# Minibinder substitutions against the 3-isopropylmalate dehydratase small subunit

Target, from Bacteria candidate phyla (possibly a single domain): MVIRGKAWKFGDFISTDLIAAGRYAHLRDNLPEFVKHVLEDADKDFAAAALKGDQTYIVVGGRNFGQGSSREHAARLIKLAGVPVVLAKSFARIFYRNCFNIGMPALTVDTDQIAHGDEVEIDLKHGVVRNRTRQKELATGRIPPVMLTILEEGGVVDYIKKHGDLIFDEARTR

Starting binder: MSSFDEFDEKLDEKFKEVIREMKKSHDKEEFEKNFKKFLDEMFDHYEEQQKKFEDEDDDDDKKIRR

Predicted complex (target, then binder):
């Protein structure tokens, strides 16, 4: 499975405050409104461009993407904006886990080799990001097979729903 | 076989064990608990491996409490 998009480049240390500003905390139960402001404090143009819906964007960050307080909705907002993958040099632990939980891959890669606007292609199975604009192939951090299986099922939440419901639904139909 | 390959095999064995226990269980909440425990172990290991690719660590930020 290959995911394609145009890179939207951010810097190092993109905190959860930059992704999901605290002034919008009243919208945490209204994500369709909250997403209109995603990453607003990092790049004021991102949310409008992503929500226009005519271009798939890949969020590309530097070191410690998603650092700061634990804001589960930060990862959800990025996914809701139509972003299929986040690339960064590294991720804060809780943000990385939140991405995995919702089925939005967060992949470590040398993002210094990706510029804003580059067309990139992500091959999850082989752990490769192909920068089509610069004609470079970048290896991602290793993804174990069990993690790929769960991501292909839509993340932890969807995996538990699909496989838990099937098991218990079979017990009920007897 | 590298140390990563050995880790992958242990993760795969643990994952199969969790799924096997799920098929025996009549309690969906116990399945979710056991699966989340497996995920915690998986992520703990990946956090350590991820530090190999970072020059900077948030050790001074370990005082940030949840």
């Amino acid at each position: 499975m290959v995911i394609r998009g145009k890179a939207w480049k951010f810097g190092d240390f993109i905190s959860t405050d930059l992704i999901a500003a605290g002034r919008y905390a009243h919208l945490r139960d209204n994500l369709p409104e909250f997403v209109k402001h995603v990453l607003e404090d990092a790049d004021k143009d991102f949310a409008a461009a992503a929500l226009k819906g005519d271009q798939t964007y890949i969020v590309v960050g530097g070191r410690n993407f998603g650092q700061g307080s634990s804001r589960e909705h930060a990862a959800r907002l990025i996914k809701l904006a139509g972003v299929p993958v986040v690339l960064a040099k590294s991720f804060a632990r809780i943000f990385y886990r939140n991405c995995f939980n919702i089925g939005m891959p967060a992949l470590t890669v040398d993002t210094d080799q990706i510029a804003h606007g580059d067309e990139v292609e992500i091959d999850l199975k082989h752990g490769v990001v192909r920068n089509r604009t610069r004609q470079k192939e970048l290896a991602t951090g290793r993804i174990p097979p069990v993690m790929l299986t769960i991501l292909e099922e839509g993340g932890v939440v969807d995996y538990i729903k699909k496989h838990g419901d099937l098991i218990f639904d079979e017990a009920r139909t007897r | 076989m590298s140390s990563f390959d050995e880790f992958d095999e242990k993760l795969d064995e643990k994952f199969k064990e969790v799924i096997r226990e799920m098929k025996k269980s009549h309690d969906k909440e116990e399945f979710e608990k056991n699966f989340k425990k497996f995920l915690d172990e998986m992520f703990d290991h990946y956090e350590e491996q991820q530090k190999k690719f970072e020059d900077e660590d948030d050790d001074d930020d370990k005082k940030i409490r949840r």

All structures and binding effects here are computed predictions, not experimental findings.

## p.Phe15Met, p.Glu54Lys and p.Asp58Leu

What verdict would you give these substitutions in the binder's helix 1, a loop and helix 3, respectively? Neutral; predicted binding is flat. Neither this variant nor the start has a reliable pose, so contacts offer no explanation. The start remains the current lead.

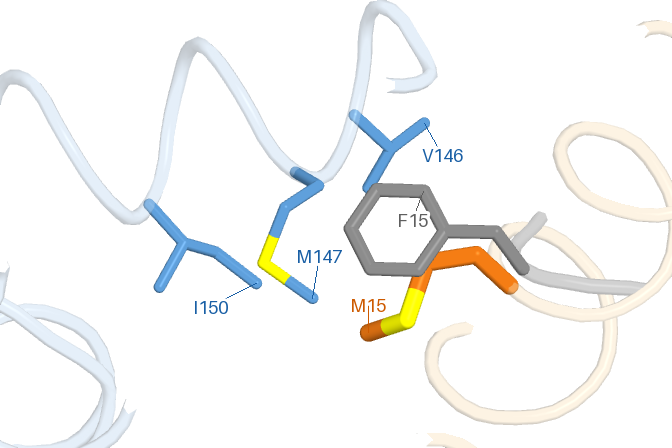
p.Phe15Met near target Val146, Met147 and Ile150, with the old binder overlaid on the new pose (old side chain gray, new orange, target residues blue). Each close-up shows one of several predicted models, with close polar atoms joined by dashes; a bond that most other predictions lack is treated as absent in the text.

## p.Leu11Gln and p.Phe38Lys

Is this variant predicted to bind the target worse? Yes, worse. Hydrophobic side chains in binder helices 1 and 2 become polar or charged, which might cost packing, but the placement is too uncertain to tell. Neither substitution is kept.

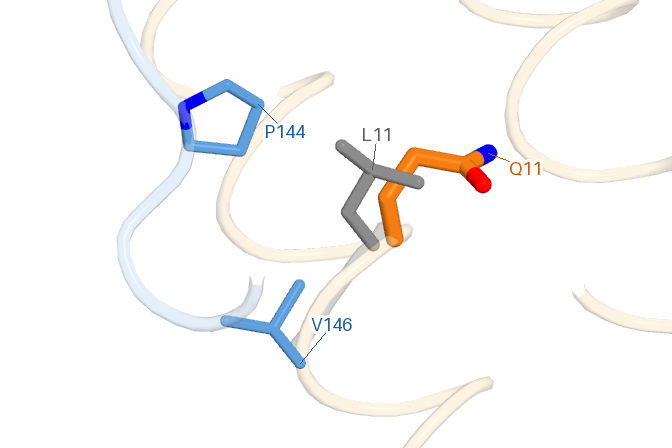
p.Leu11Gln near target Pro144 and Val146.

## p.Ser25Phe and p.Glu47Asp

Is this pair likely to strengthen binding? No, it probably weakens it, by prediction. Binder helix 1 gains an aromatic ring and an acidic side chain in helix 2 shortens. With no dependable pose, the cause stays open, and the pair is dropped.

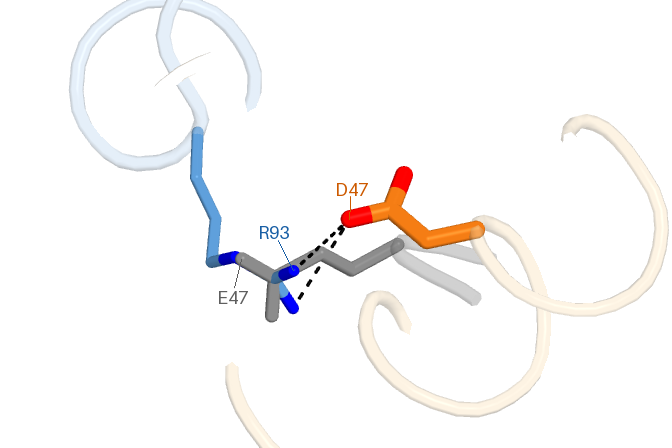
p.Glu47Asp near target Arg93.

## p.Asp8Glu and p.Met42Phe

Assume both are introduced. Is binding predicted to drop? Yes, it is. An acidic side chain lengthens in binder helix 1, and a rigid ring replaces a flexible chain in helix 2. The unsettled pose implicates neither in particular, and the start still leads.

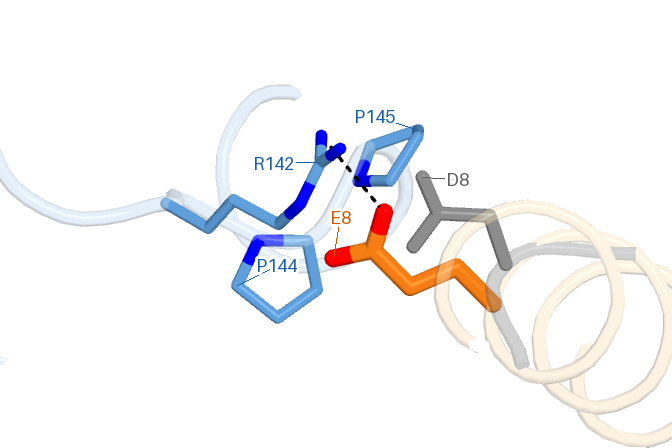
p.Asp8Glu near target Arg142, Pro144 and Pro145.

## p.Tyr46Met

How would you judge this substitution in binder helix 2? Strongly favourable; predicted binding rises by a large margin. With Tyr46 the binder has no trustworthy pose, whereas Met46 nestles against target Tyr96, Phe100, Pro144 and Met147. A slim, flexible side chain plausibly fits this hydrophobic patch where a bulky ring with a hydroxyl does not. This variant becomes the current lead.

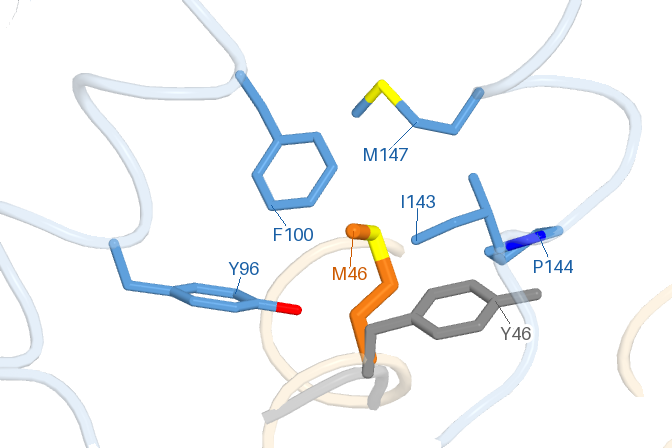
p.Tyr46Met among target Tyr96, Phe100, Pro144 and Met147, with the old binder overlaid.

## p.Phe43Met

Is this variant expected to bind worse? Yes, worse. Binder Phe43, in helix 2, lies against target Arg97, Phe100 and Met147. Methionine keeps Arg97 and Phe100 but trades Met147 for Tyr96, and binder Asp5 loses its salt bridge to target Arg142. A broad ring probably covers this surface better, so Phe43 stays.

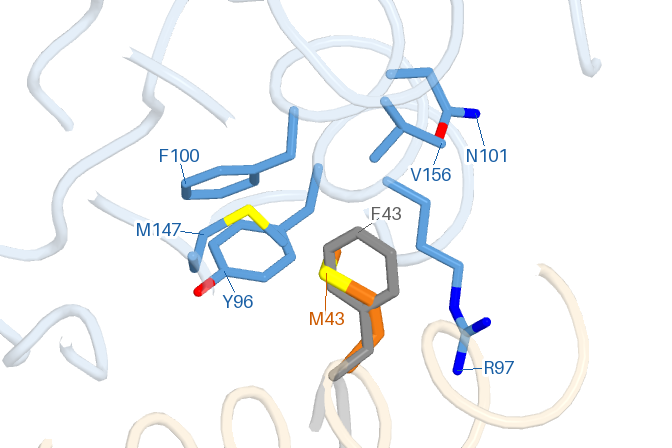
p.Phe43Met beside target Tyr96, Arg97, Phe100 and Met147.

## p.Asp12Gln, p.Phe35Met and p.Phe38Leu

Are these likely to strengthen binding? No, they are predicted to weaken it. In binder helix 1, Gln12 leans on target Val146, which Asp12 only grazes. In helix 2, position 35 moves from target Tyr159 and Ile160 to Val156, and position 38 lets go of Val146.

The pose shifts: binder Phe4 and Phe7 gain packing around target Pro144, but binder Asp5 and Asp8 lose salt bridges to target Arg142, and binder Leu39 leaves target Val156. These losses may outweigh the gains, though no single substitution can be blamed. The current lead stands.

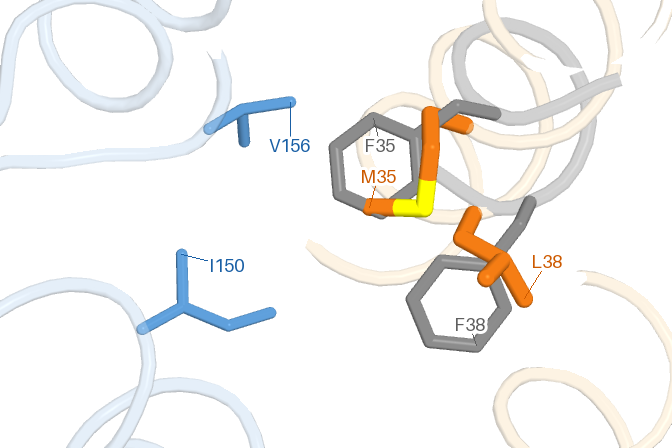
p.Phe35Met and p.Phe38Leu near target Ile150 and Val156, with the old binder overlaid.

## p.Phe35Met and p.Met42Leu

Suppose both are made in binder helix 2. Is binding predicted to drop? No, it is predicted to rise. Met35 keeps target Ile160 but loses Tyr159. Leu42 retains target Val146 and Met147 and adds Pro144, which binder Leu11 gives up. Leucine may fit this nonpolar surface more snugly, but the credit belongs to the pair. Both enter the current lead.

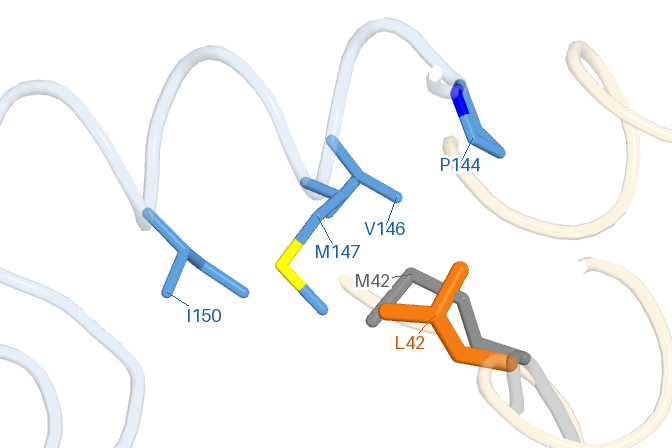
p.Met42Leu beside target Pro144, Val146 and Met147.

## p.Asp8Ile and p.Asp57Glu

What is your verdict on this pair? Unfavourable; predicted binding goes down. In binder helix 1, Ile8 touches target Pro144 and Pro145 just as Asp8 does. In helix 3, Glu57 forms a salt bridge with target Arg63, where Asp57 has no lasting contact.

The contacts do not explain the decline. Removing a negative charge near target Arg142 is one possible cause, untested on its own. Neither substitution is kept.

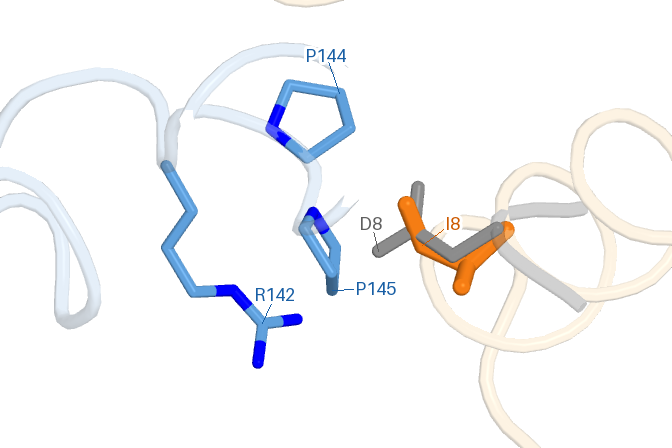
p.Asp8Ile near target Arg142, Pro144 and Pro145.

## p.Asp57Met

Is this variant predicted to bind worse? No, about equally. Unlike aspartate, methionine at this helix 3 position rests on target Lys89, Val109 and Asp110. However, binder Gln50 loses hydrogen bonds to target Thr140 and the backbone of Thr108 and Gly141. Gain and loss may cancel, and Asp57 stays.

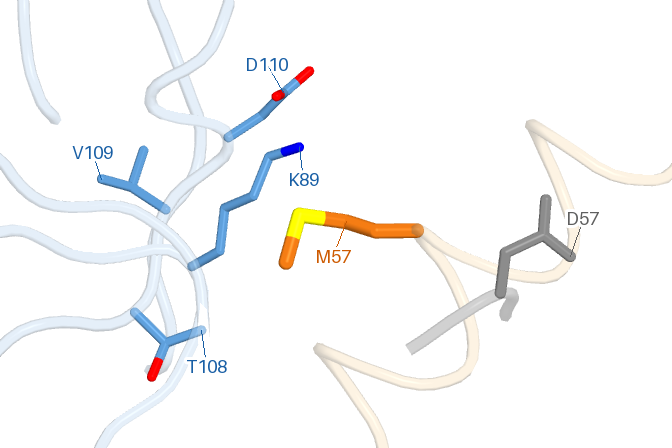
p.Asp57Met beside target Lys89, Val109 and Asp110, with the old binder overlaid.

## p.Arg65Leu

Is this substitution likely to strengthen binding? No, it is predicted to be neutral. Neither side chain in the binder's C-terminal tail holds onto the target, which probably explains why the charge matters little. The current lead is unchanged.

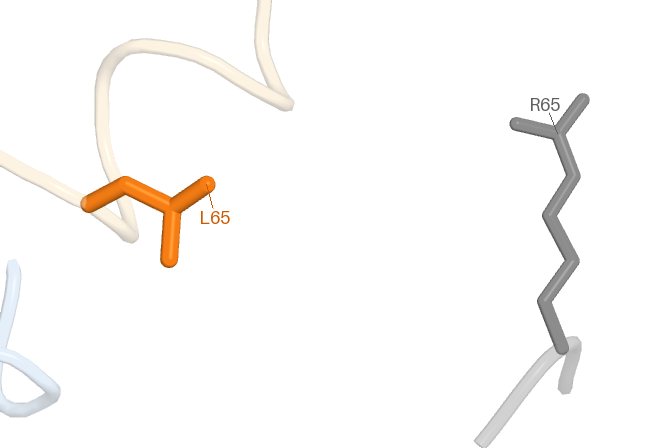
p.Arg65Leu with the old binder overlaid and no target residue close enough to draw.

## p.Met46Ile

Assume this is introduced in binder helix 2. Is binding predicted to drop? Yes, it is. Isoleucine keeps target Tyr96, Pro144 and Met147 but misses Phe100. Binder Gln50 gains packing on target Gly141 while losing Tyr96 and a hydrogen bond to Thr108, and binder Asp58 loses its salt bridge to target Arg63.

Since tyrosine also does worse here, the patch seems to need methionine's unbranched reach as well as hydrophobicity. Met46 stays.

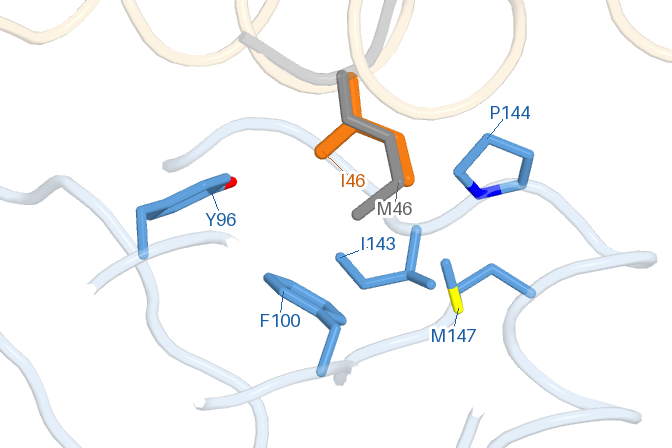
p.Met46Ile among target Tyr96, Phe100, Pro144 and Met147.

## p.Arg66Asn

What verdict would you give this substitution? Neutral; computed binding is flat. The binder's C-terminal residue makes no persistent target contact in either form, so there appears to be little to gain or lose. Arg66 stays.

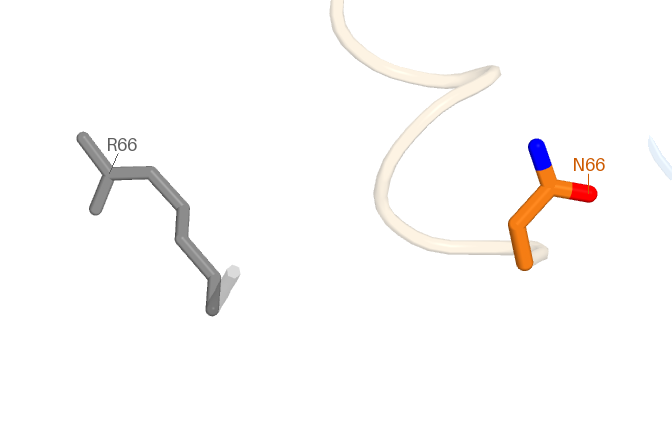
p.Arg66Asn with the old binder overlaid and no target residue near enough to show.

## p.Asp40Ser

Is this variant expected to bind worse? No, about equally. Binder Asp40, in helix 2, forms a salt bridge with target Arg97, which serine merely brushes. The bridge appears dispensable, perhaps because other acidic residues on that helix lie nearby. The current lead keeps Asp40.

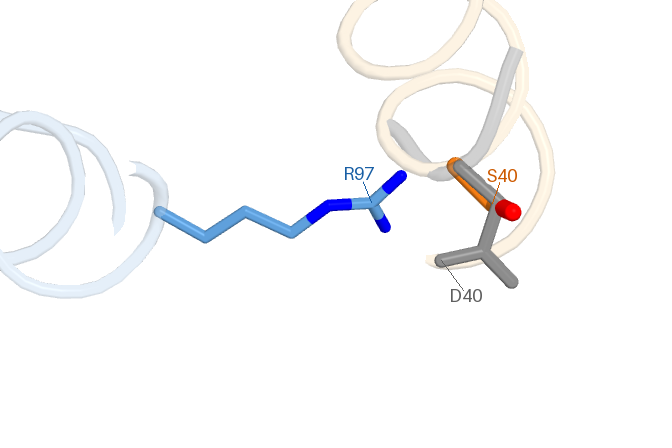
p.Asp40Ser beside target Arg97.

## p.Asp57Met and p.Ile64Pro

Are these substitutions in binder helix 3 likely to strengthen binding? No, the prediction is neutral. Met57 again gains target Lys89, Val109 and Asp110, while position 64 stays clear of the target in both forms. Binder Gln50 loses hydrogen bonds to target Thr140 and the Gly141 backbone, and binder Glu54 leaves target Thr108. This looks like another even trade, and it is not carried forward.

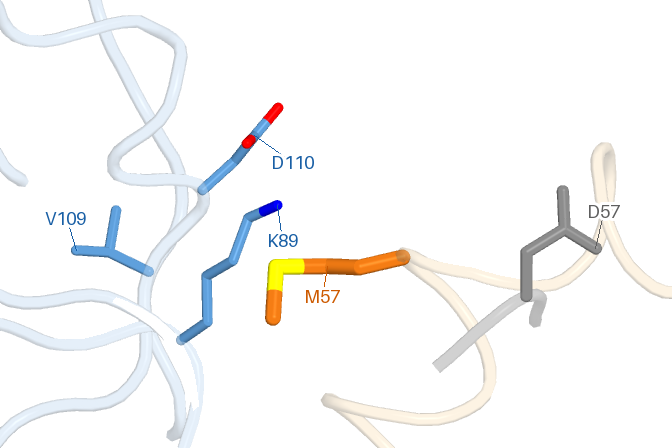
p.Asp57Met beside target Lys89, Val109 and Asp110, with the old binder overlaid.

## p.Phe4His, p.Glu32Leu and p.Phe38Leu

Suppose all three are introduced. Is binding predicted to drop? No, it is predicted to rise. In the binder's N-terminal loop, His4 skims target Arg142, as Phe4 does. In helix 2, Leu32 lightly touches target Ile160, where Glu32 has no stable contact, and Leu38 gives up target Val146.

Elsewhere, binder Ile19, Met22 and Met35 gain packing on target His163, Gly164 and Tyr159, respectively, while binder Asp5 loses its salt bridge to target Arg142. Closer seating against this target helix may explain the gain, but no substitution is isolated. All three are kept.

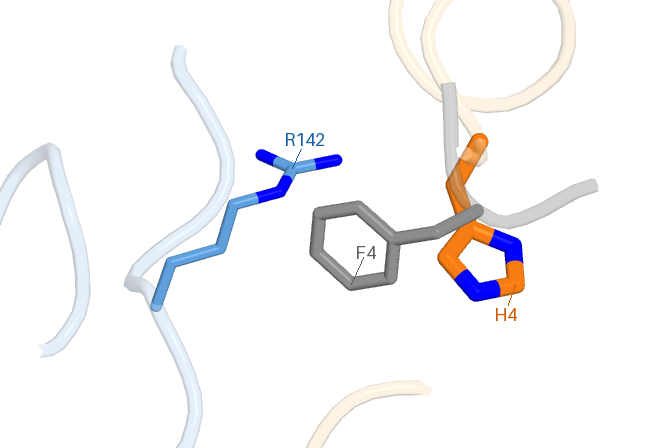
p.Phe4His near target Arg142.

## The final design

The best design carries p.Phe4His, p.Glu32Leu, p.Phe35Met, p.Phe38Leu, p.Met42Leu and p.Tyr46Met. It is predicted to bind far better than the start, with a confidently modelled interface.

Final binder: MSSHDEFDEKLDEKFKEVIREMKKSHDKEEFLKNMKKLLDELFDHMEEQQKKFEDEDDDDDKKIRR

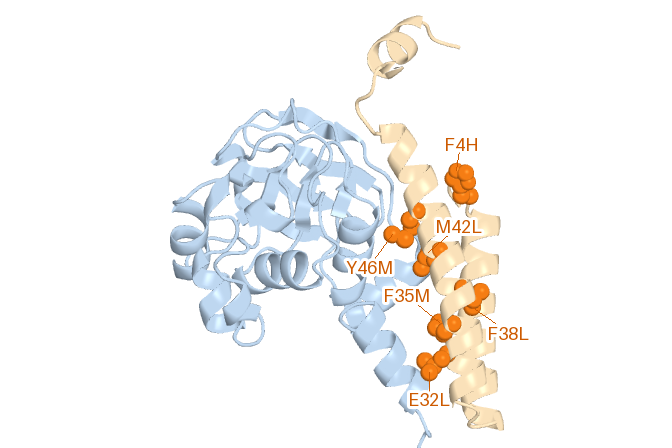
The final complex, with the target pale blue, the binder pale orange and side chains that differ from the start as orange spheres.

## What this target wants from a binder

The predictions favour a hydrophobic face on binder helix 2. The clearest preferences are flexible methionine at 46, against target Tyr96, Phe100, Pro144 and Met147, and aromatic phenylalanine beside it at 43. Binder Leu42, Leu39 and Met35 extend this face over target Val146, Val156, Tyr159 and Ile160. Binder Leu11, Phe15, Ile19, Met22 and Phe31 add nonpolar cover from target Val146 to His163 and Gly164.

Around this core, the modelled interface pairs acidic side chains with arginines: binder Asp44 and Glu47 with target Arg93 and Arg97, and binder Asp8 with target Arg142. Binder Gln50 hydrogen-bonds to target Thr108 and Gly141, and binder Phe53 lies across target Thr108 and Ala139 to Gly141. Most of these positions are not tested singly.

The predictions argue against tyrosine or isoleucine at binder position 46 and methionine at 43. They show no net benefit from added packing at 57 that costs Gln50 hydrogen bonds, or from the substitutions tried in the binder's tail.